Substitutions in a minibinder against an SMI1/KNR4 family protein

The target is an SMI1/KNR4 family protein from Bacillales.

Target sequence: MVSIESSNKKATSAAIEDFEQRYNLKLAEDYKKFLLDFNGGYADPNVFKISEEQGESVLNTLYGLGIDDEYDELESVYESLDGIIPSDFISIADDSGGNQICLGVDDDYFGKVFVWIHDMEIEEDMDNMFLLADDFKLFLDNLYVE

Starting binder sequence: MTQDEEILETLRRLLAAAREGDPGAIEILETMIRDSPTAERNIEAHQRGKLSEIDEIFLSRIVNNAVWDYERR

Predicted complex (target, then binder):
Amino acid sequence: MVSIESSNKKATSAAIEDFEQRYNLKLAEDYKKFLLDFNGGYADPNVFKISEEQGESVLNTLYGLGIDDEYDELESVYESLDGIIPSDFISIADDSGGNQICLGVDDDYFGKVFVWIHDMEIEEDMDNMFLLADDFKLFLDNLYVE
Amino acid sequence: MTQDEEILETLRRLLAAAREGDPGAIEILETMIRDSPTAERNIEAHQRGKLSEIDEIFLSRIVNNAVWDYERR
């Protein structure tokens, strides 16, 4: 079972709804529960597989809504990546290589978790997106020890 | 100064320390290069003042991750 280490103040339902309304998006319920319970932090274990070709990576920081550290703050990251990652997604974490763990927020990808590889050469928008799990809870449950 | 700019200033100091043989700085830089295939090229572009704003975002995250990982050991 994955443990989350967090010293952040828990998000409130009001703050989450405010974020969703401000950016006209919907967050999956299991991810909202994570924000309510932990609001970011570090997972242990923290290794995930991307694909046979891309190998595995190490999850770094899960972002938190409204936390003091702007660098790991969900809304600040969302704004910094606007126009960079596909608009169907928001970034909810990074890995050790600076890649972004993304949560689907539209109908096509809703609730699914991908990794966006920042330094991969691509021809199409989704070429550097790799599905990790069908939902956020499963993504966390699939983390393992190196 | 933004957090990205502050972290990239840390990179400049790491590069200077590594040139002087500081083993900690060398290990941090090696971790960055191991964890990101394009990190070395992006560091070089940053030193020339030619790194794009988009690539600076990711370079700053890589620097921050490597420093944090080193300091926790």

All structures and binding effects described here are computed predictions, and none has been tested in an experiment.

Round 1. What does N64Y, in the binder's fourth helix, do to the starting design?

Prediction: The modelled interaction gets stronger. Asparagine only rests against target Y71, whereas tyrosine also reaches target D69 and D72 with hydrogen bonds. Neighbouring contacts rearrange, with binder D4 now bonding to target Y71 and binder W68 to target Y42. This variant becomes the parent, the design on which further substitutions are made.

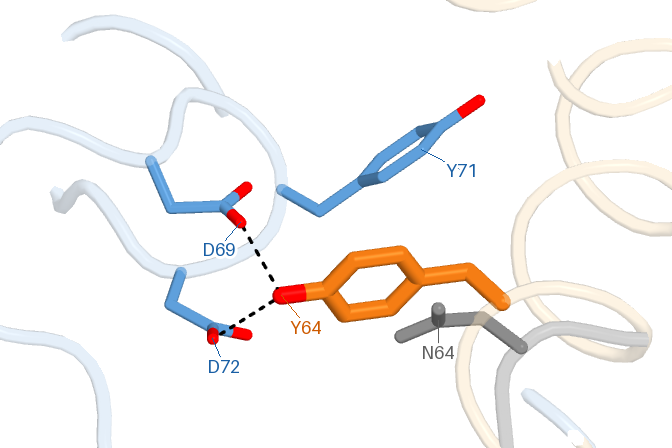
N64Y beside target D69, Y71 and D72, with the old side chain gray, the new one orange and target residues blue. Dashes in these pictures mark polar contacts in a single prediction; the text counts only contacts that most of the models share.

Round 2. How does the parent respond to T38S in helix 3?

Prediction: Affinity is predicted to rise. Serine keeps threonine's hydrogen bond to target D119 and adds one through its backbone, while binder S36 settles against target G97. Losing the methyl group may allow a closer fit. T38S is carried forward.

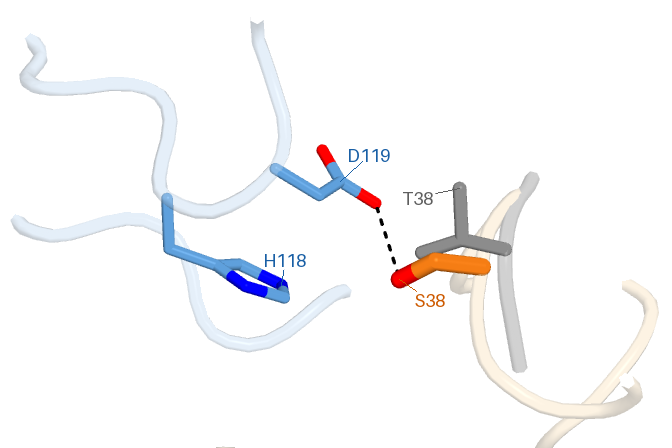
T38S near target H118 and D119.

Round 3. What follows from Q3R/N65K, in helices 1 and 4?

Prediction: Modelled binding is reduced. Binder position 3 still lies against target E70 and Y71. At position 65, hydrogen bonds to target N60 and D94 give way to a bond to T61 and salt bridges with D72 and D94. Binder R61 and Y64 lose contacts, which may outweigh the new charge pairs, but neither substitution can be blamed alone. The parent stays.

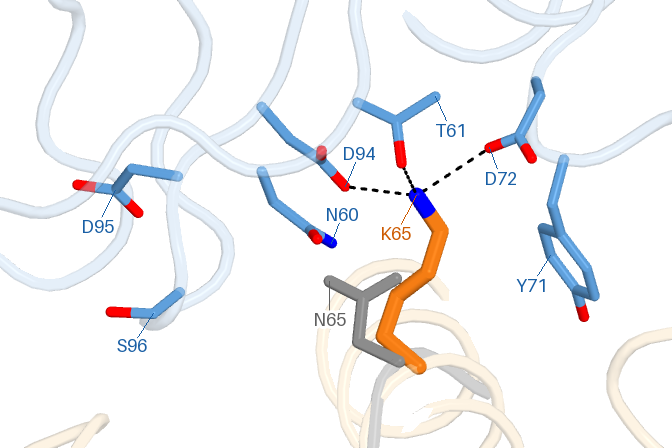
N65K among target N60, T61, D72 and D94.

Round 4. Does Q3A, in helix 1, make a difference?

Prediction: Computed binding is essentially unchanged. Alanine still touches target E70 but gives up glutamine's contact with Y71, suggesting that this contact contributes little. The parent keeps Q3.

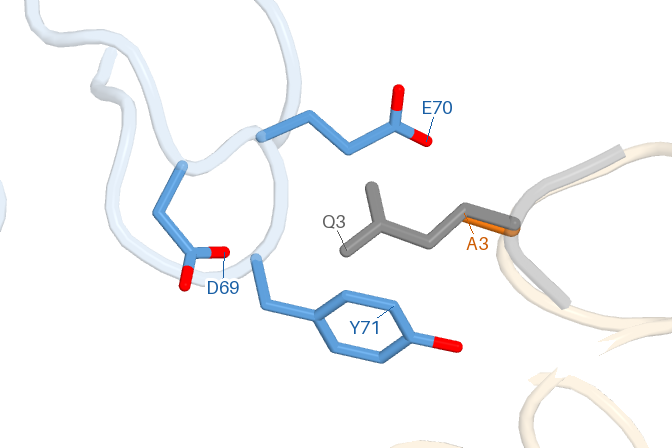
Q3A near target D69, E70 and Y71.

Round 5. What happens with Y64F in helix 4?

Prediction: Expected affinity falls sharply. Phenylalanine keeps a ring against target Y71 but cannot hydrogen-bond to target D69 and D72. Since only the hydroxyl is removed, it appears central to gripping this acidic loop. Y64 stays.

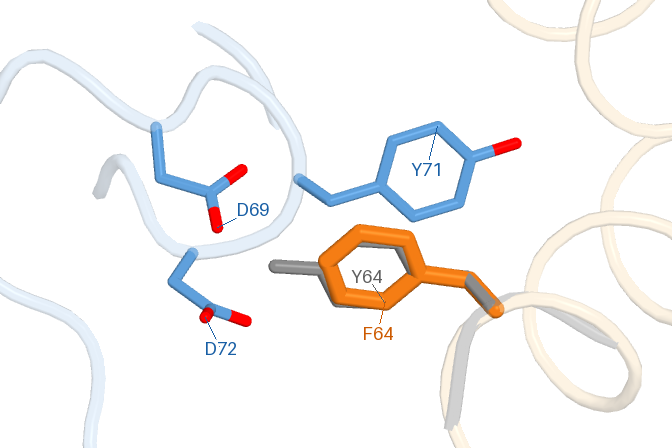
Y64F with target D69, Y71 and D72.

Round 6. How does P37K, in the loop before helix 3, fare?

Prediction: The modelled interaction gets much weaker, and the binder cannot be placed reliably. Proline only grazes target D119, so contacts do not explain this. Its rigid ring may shape the loop between binder S36 and S38. P37 is retained.

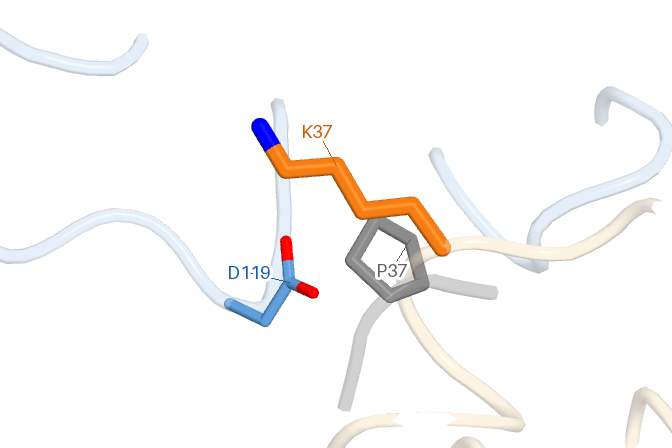
P37K near target D119.

Round 7. What is the effect of N65E in helix 4?

Prediction: Computed binding is greatly reduced, with no dependable bound arrangement. The parent's asparagine hydrogen-bonds to target N60 and D94. Glutamate is longer and would bring a negative charge toward D94, a likely source of repulsion. The parent stands.

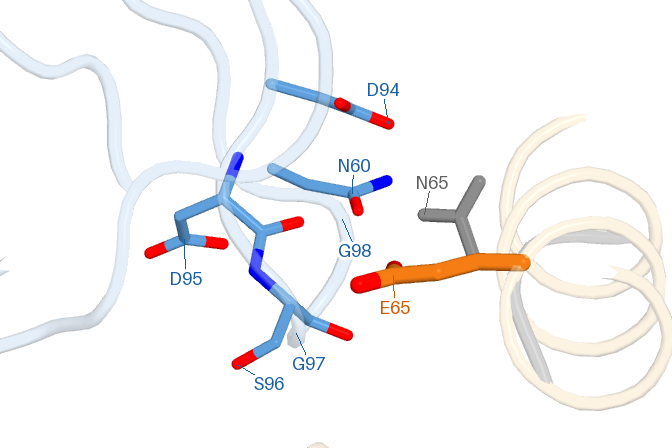
N65E overlaid on the parent's pose, near target N60, D94 and D95.

Round 8. What about R61L/N65R, both in helix 4?

Prediction: Modelled affinity drops steeply, and the binder's placement becomes uncertain. In the parent, R61 forms a salt bridge with target D94 and hydrogen-bonds to target Y63 and the Y71 backbone. A leucine side chain can do none of this, and arginine at 65 may not stand in for asparagine. The two effects cannot be separated, and neither substitution is kept.

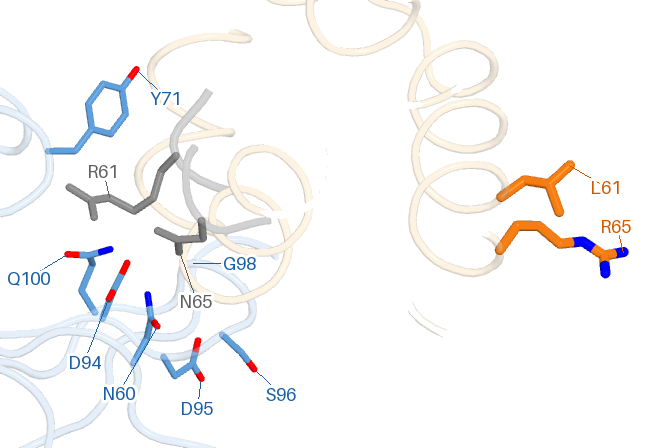
R61L/N65R overlaid on the parent's pose, near target N60, Y71 and D94.

Round 9. Where does I62T, in helix 4, lead?

Prediction: The computed interaction is far weaker. Isoleucine sits against target G97, which threonine hardly reaches. Glycine leaves the backbone exposed, and a larger nonpolar side chain probably covers it better. I62 remains.

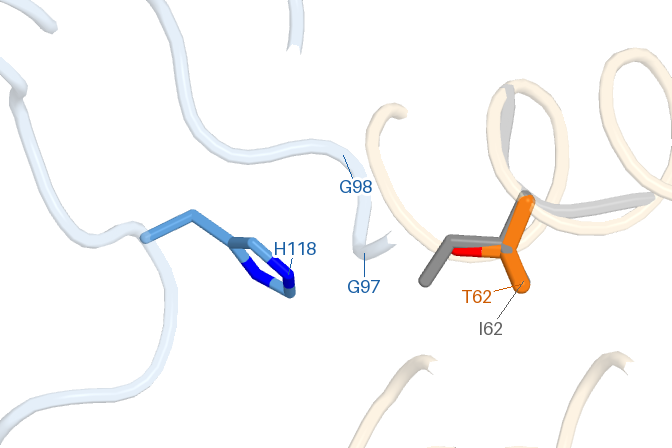
I62T beside target G97, G98 and H118.

Round 10. How does Y64M compare with the parent?

Prediction: There is a large fall in expected affinity. Methionine touches target Y71 but loses tyrosine's bonds to target D69 and D72, and binder D4 and S60 stop bonding to Y71. As with phenylalanine, nonpolar contact alone seems insufficient. The parent keeps Y64.

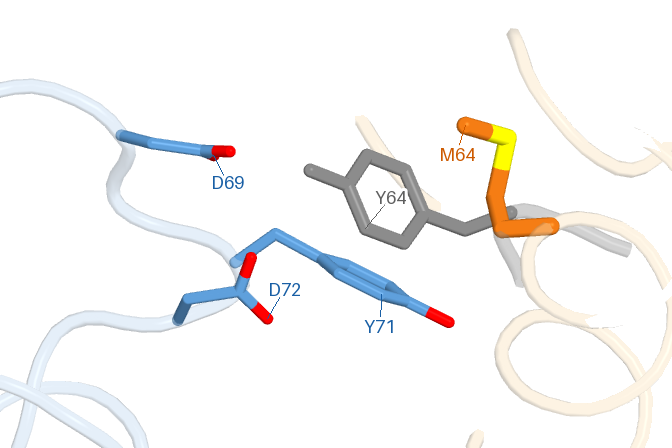
Y64M with target D69, Y71 and D72.

Round 11. What does D35E do in helix 2?

Prediction: The modelled interaction weakens. Glutamate keeps aspartate's contact with target S96 and even adds a hydrogen bond, so the contacts leave the result unexplained. A longer chain may cost more to hold in place. D35 stays.

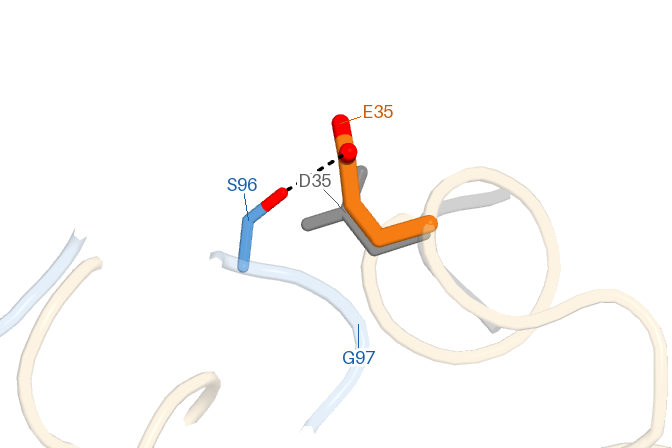
D35E beside target S96 and G97.

Round 12. What comes of S60Y in helix 4?

Prediction: Expected binding is sharply reduced, and no convincing complex emerges. Serine touches and hydrogen-bonds to target Y71. A tyrosine ring may be too bulky here, since binder Y64 also lies against that residue. The substitution is dropped.

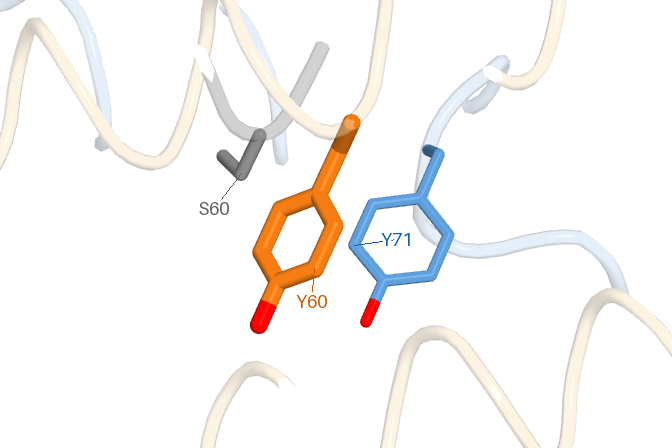
S60Y next to target Y71.

Round 13. How does the helix 4 pair S60T/I62D perform?

Prediction: Computed affinity falls a long way, with no trustworthy bound position. Threonine retains a hydroxyl like the one serine offers target Y71, while aspartate puts a charge where isoleucine covers target G97. Round 9 makes I62D the likelier cause, though this pair does not isolate it. The parent is unchanged.

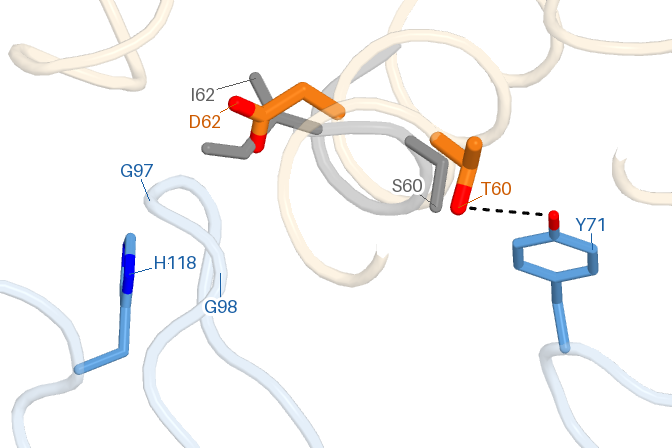
S60T/I62D with target Y71, G97, G98 and H118.

Round 14. What results from F58L/R72K, also in helix 4?

Prediction: Modelled binding is much reduced, and the complex is poorly defined. Binder F58 nestles among target L81, I84, Q100, W116 and H118, while binder R72 leans on target Y42. Leucine probably underfills the pocket, but R72K may contribute too. Neither is kept.

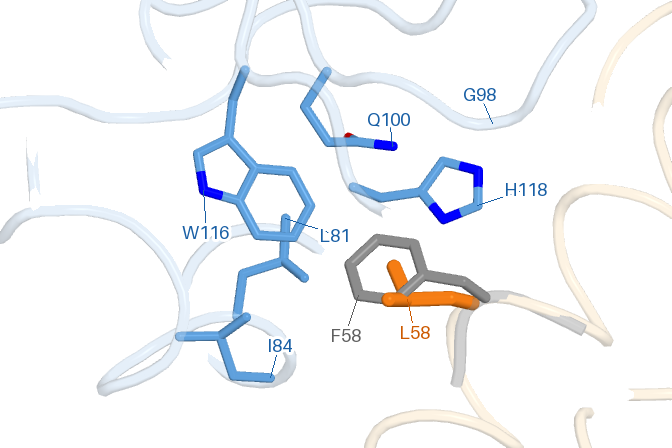
F58L among target L81, I84, Q100, W116 and H118.

Round 15. What happens with W68K in helix 4?

Prediction: Computed binding is improved. Like tryptophan, lysine hydrogen-bonds to target Y42, and it adds a bond to target T61 and a salt bridge with D72. Binder R72 also pairs with target E5. A flexible, positive side chain seems to suit this spot on the acidic surface. W68K joins the parent.

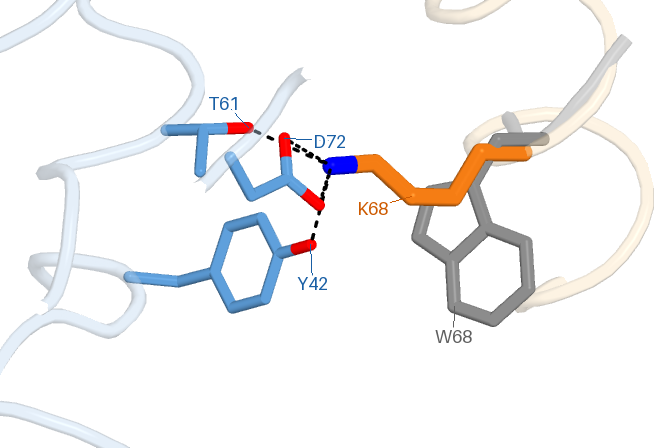
W68K with target Y42, T61 and D72.

Round 16. Does D35N, in helix 2, make a difference?

Prediction: Expected affinity holds about level. Asparagine rests against target S96 as aspartate does. Together with round 11, this suggests that length matters more here than charge. The parent keeps D35.

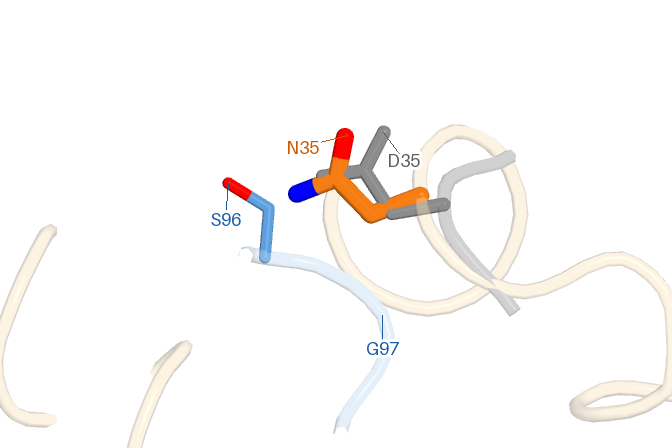
D35N beside target S96 and G97.

Round 17. How does K50E/S60I, in a loop and helix 4, fare?

Prediction: The modelled interaction gets stronger. Binder position 50 makes no lasting target contact before or after. Isoleucine gives up serine's hydrogen bond but stays against target Y71, whose ring may suit a nonpolar neighbour. Binder D4 and S36 gain hydrogen bonds, while binder R61 loses some packing. Neither substitution can be credited alone, and both are kept.

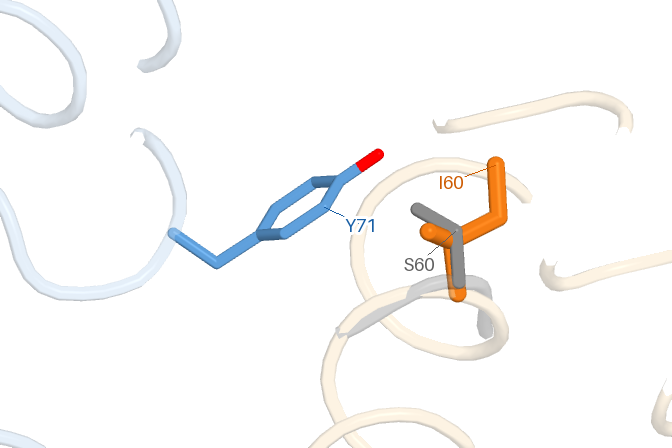
S60I next to target Y71.

The best design overall carries T38S/K50E/S60I/N64Y/W68K, and its predicted binding is greatly improved over the start.

Final binder sequence: MTQDEEILETLRRLLAAAREGDPGAIEILETMIRDSPSAERNIEAHQRGELSEIDEIFLIRIVYNAVKDYERR

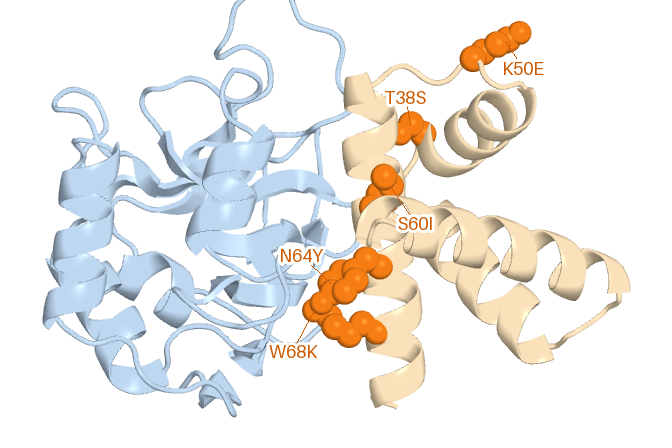
The final complex, with the target pale blue, the binder pale orange and side chains that differ from the start as orange spheres.

The predictions favor an interface carried by binder helix 4. Its nonpolar part places aromatic F58 in the pocket around target W116, I62 over target G97 and I60 against target Y71. Its polar part meets the target's acids: binder R61 and neutral N65 engage target D94, while the binder's Y64 hydroxyl and positive K68 engage target D72. Outside that helix, the models prefer a short side chain at binder position 35, proline at 37 and serine at 38.

They disfavor removing the hydroxyl at binder position 64, a small polar residue at 62, tyrosine at 60 and glutamate at 35 or 65. Variants that replace F58 or R61 also fare badly, though only paired substitutions test them. Positive charge appears to need careful placement even on this acidic target: predicted affinity rises with lysine at 68 and falls in the variants with lysine at 37 or 65.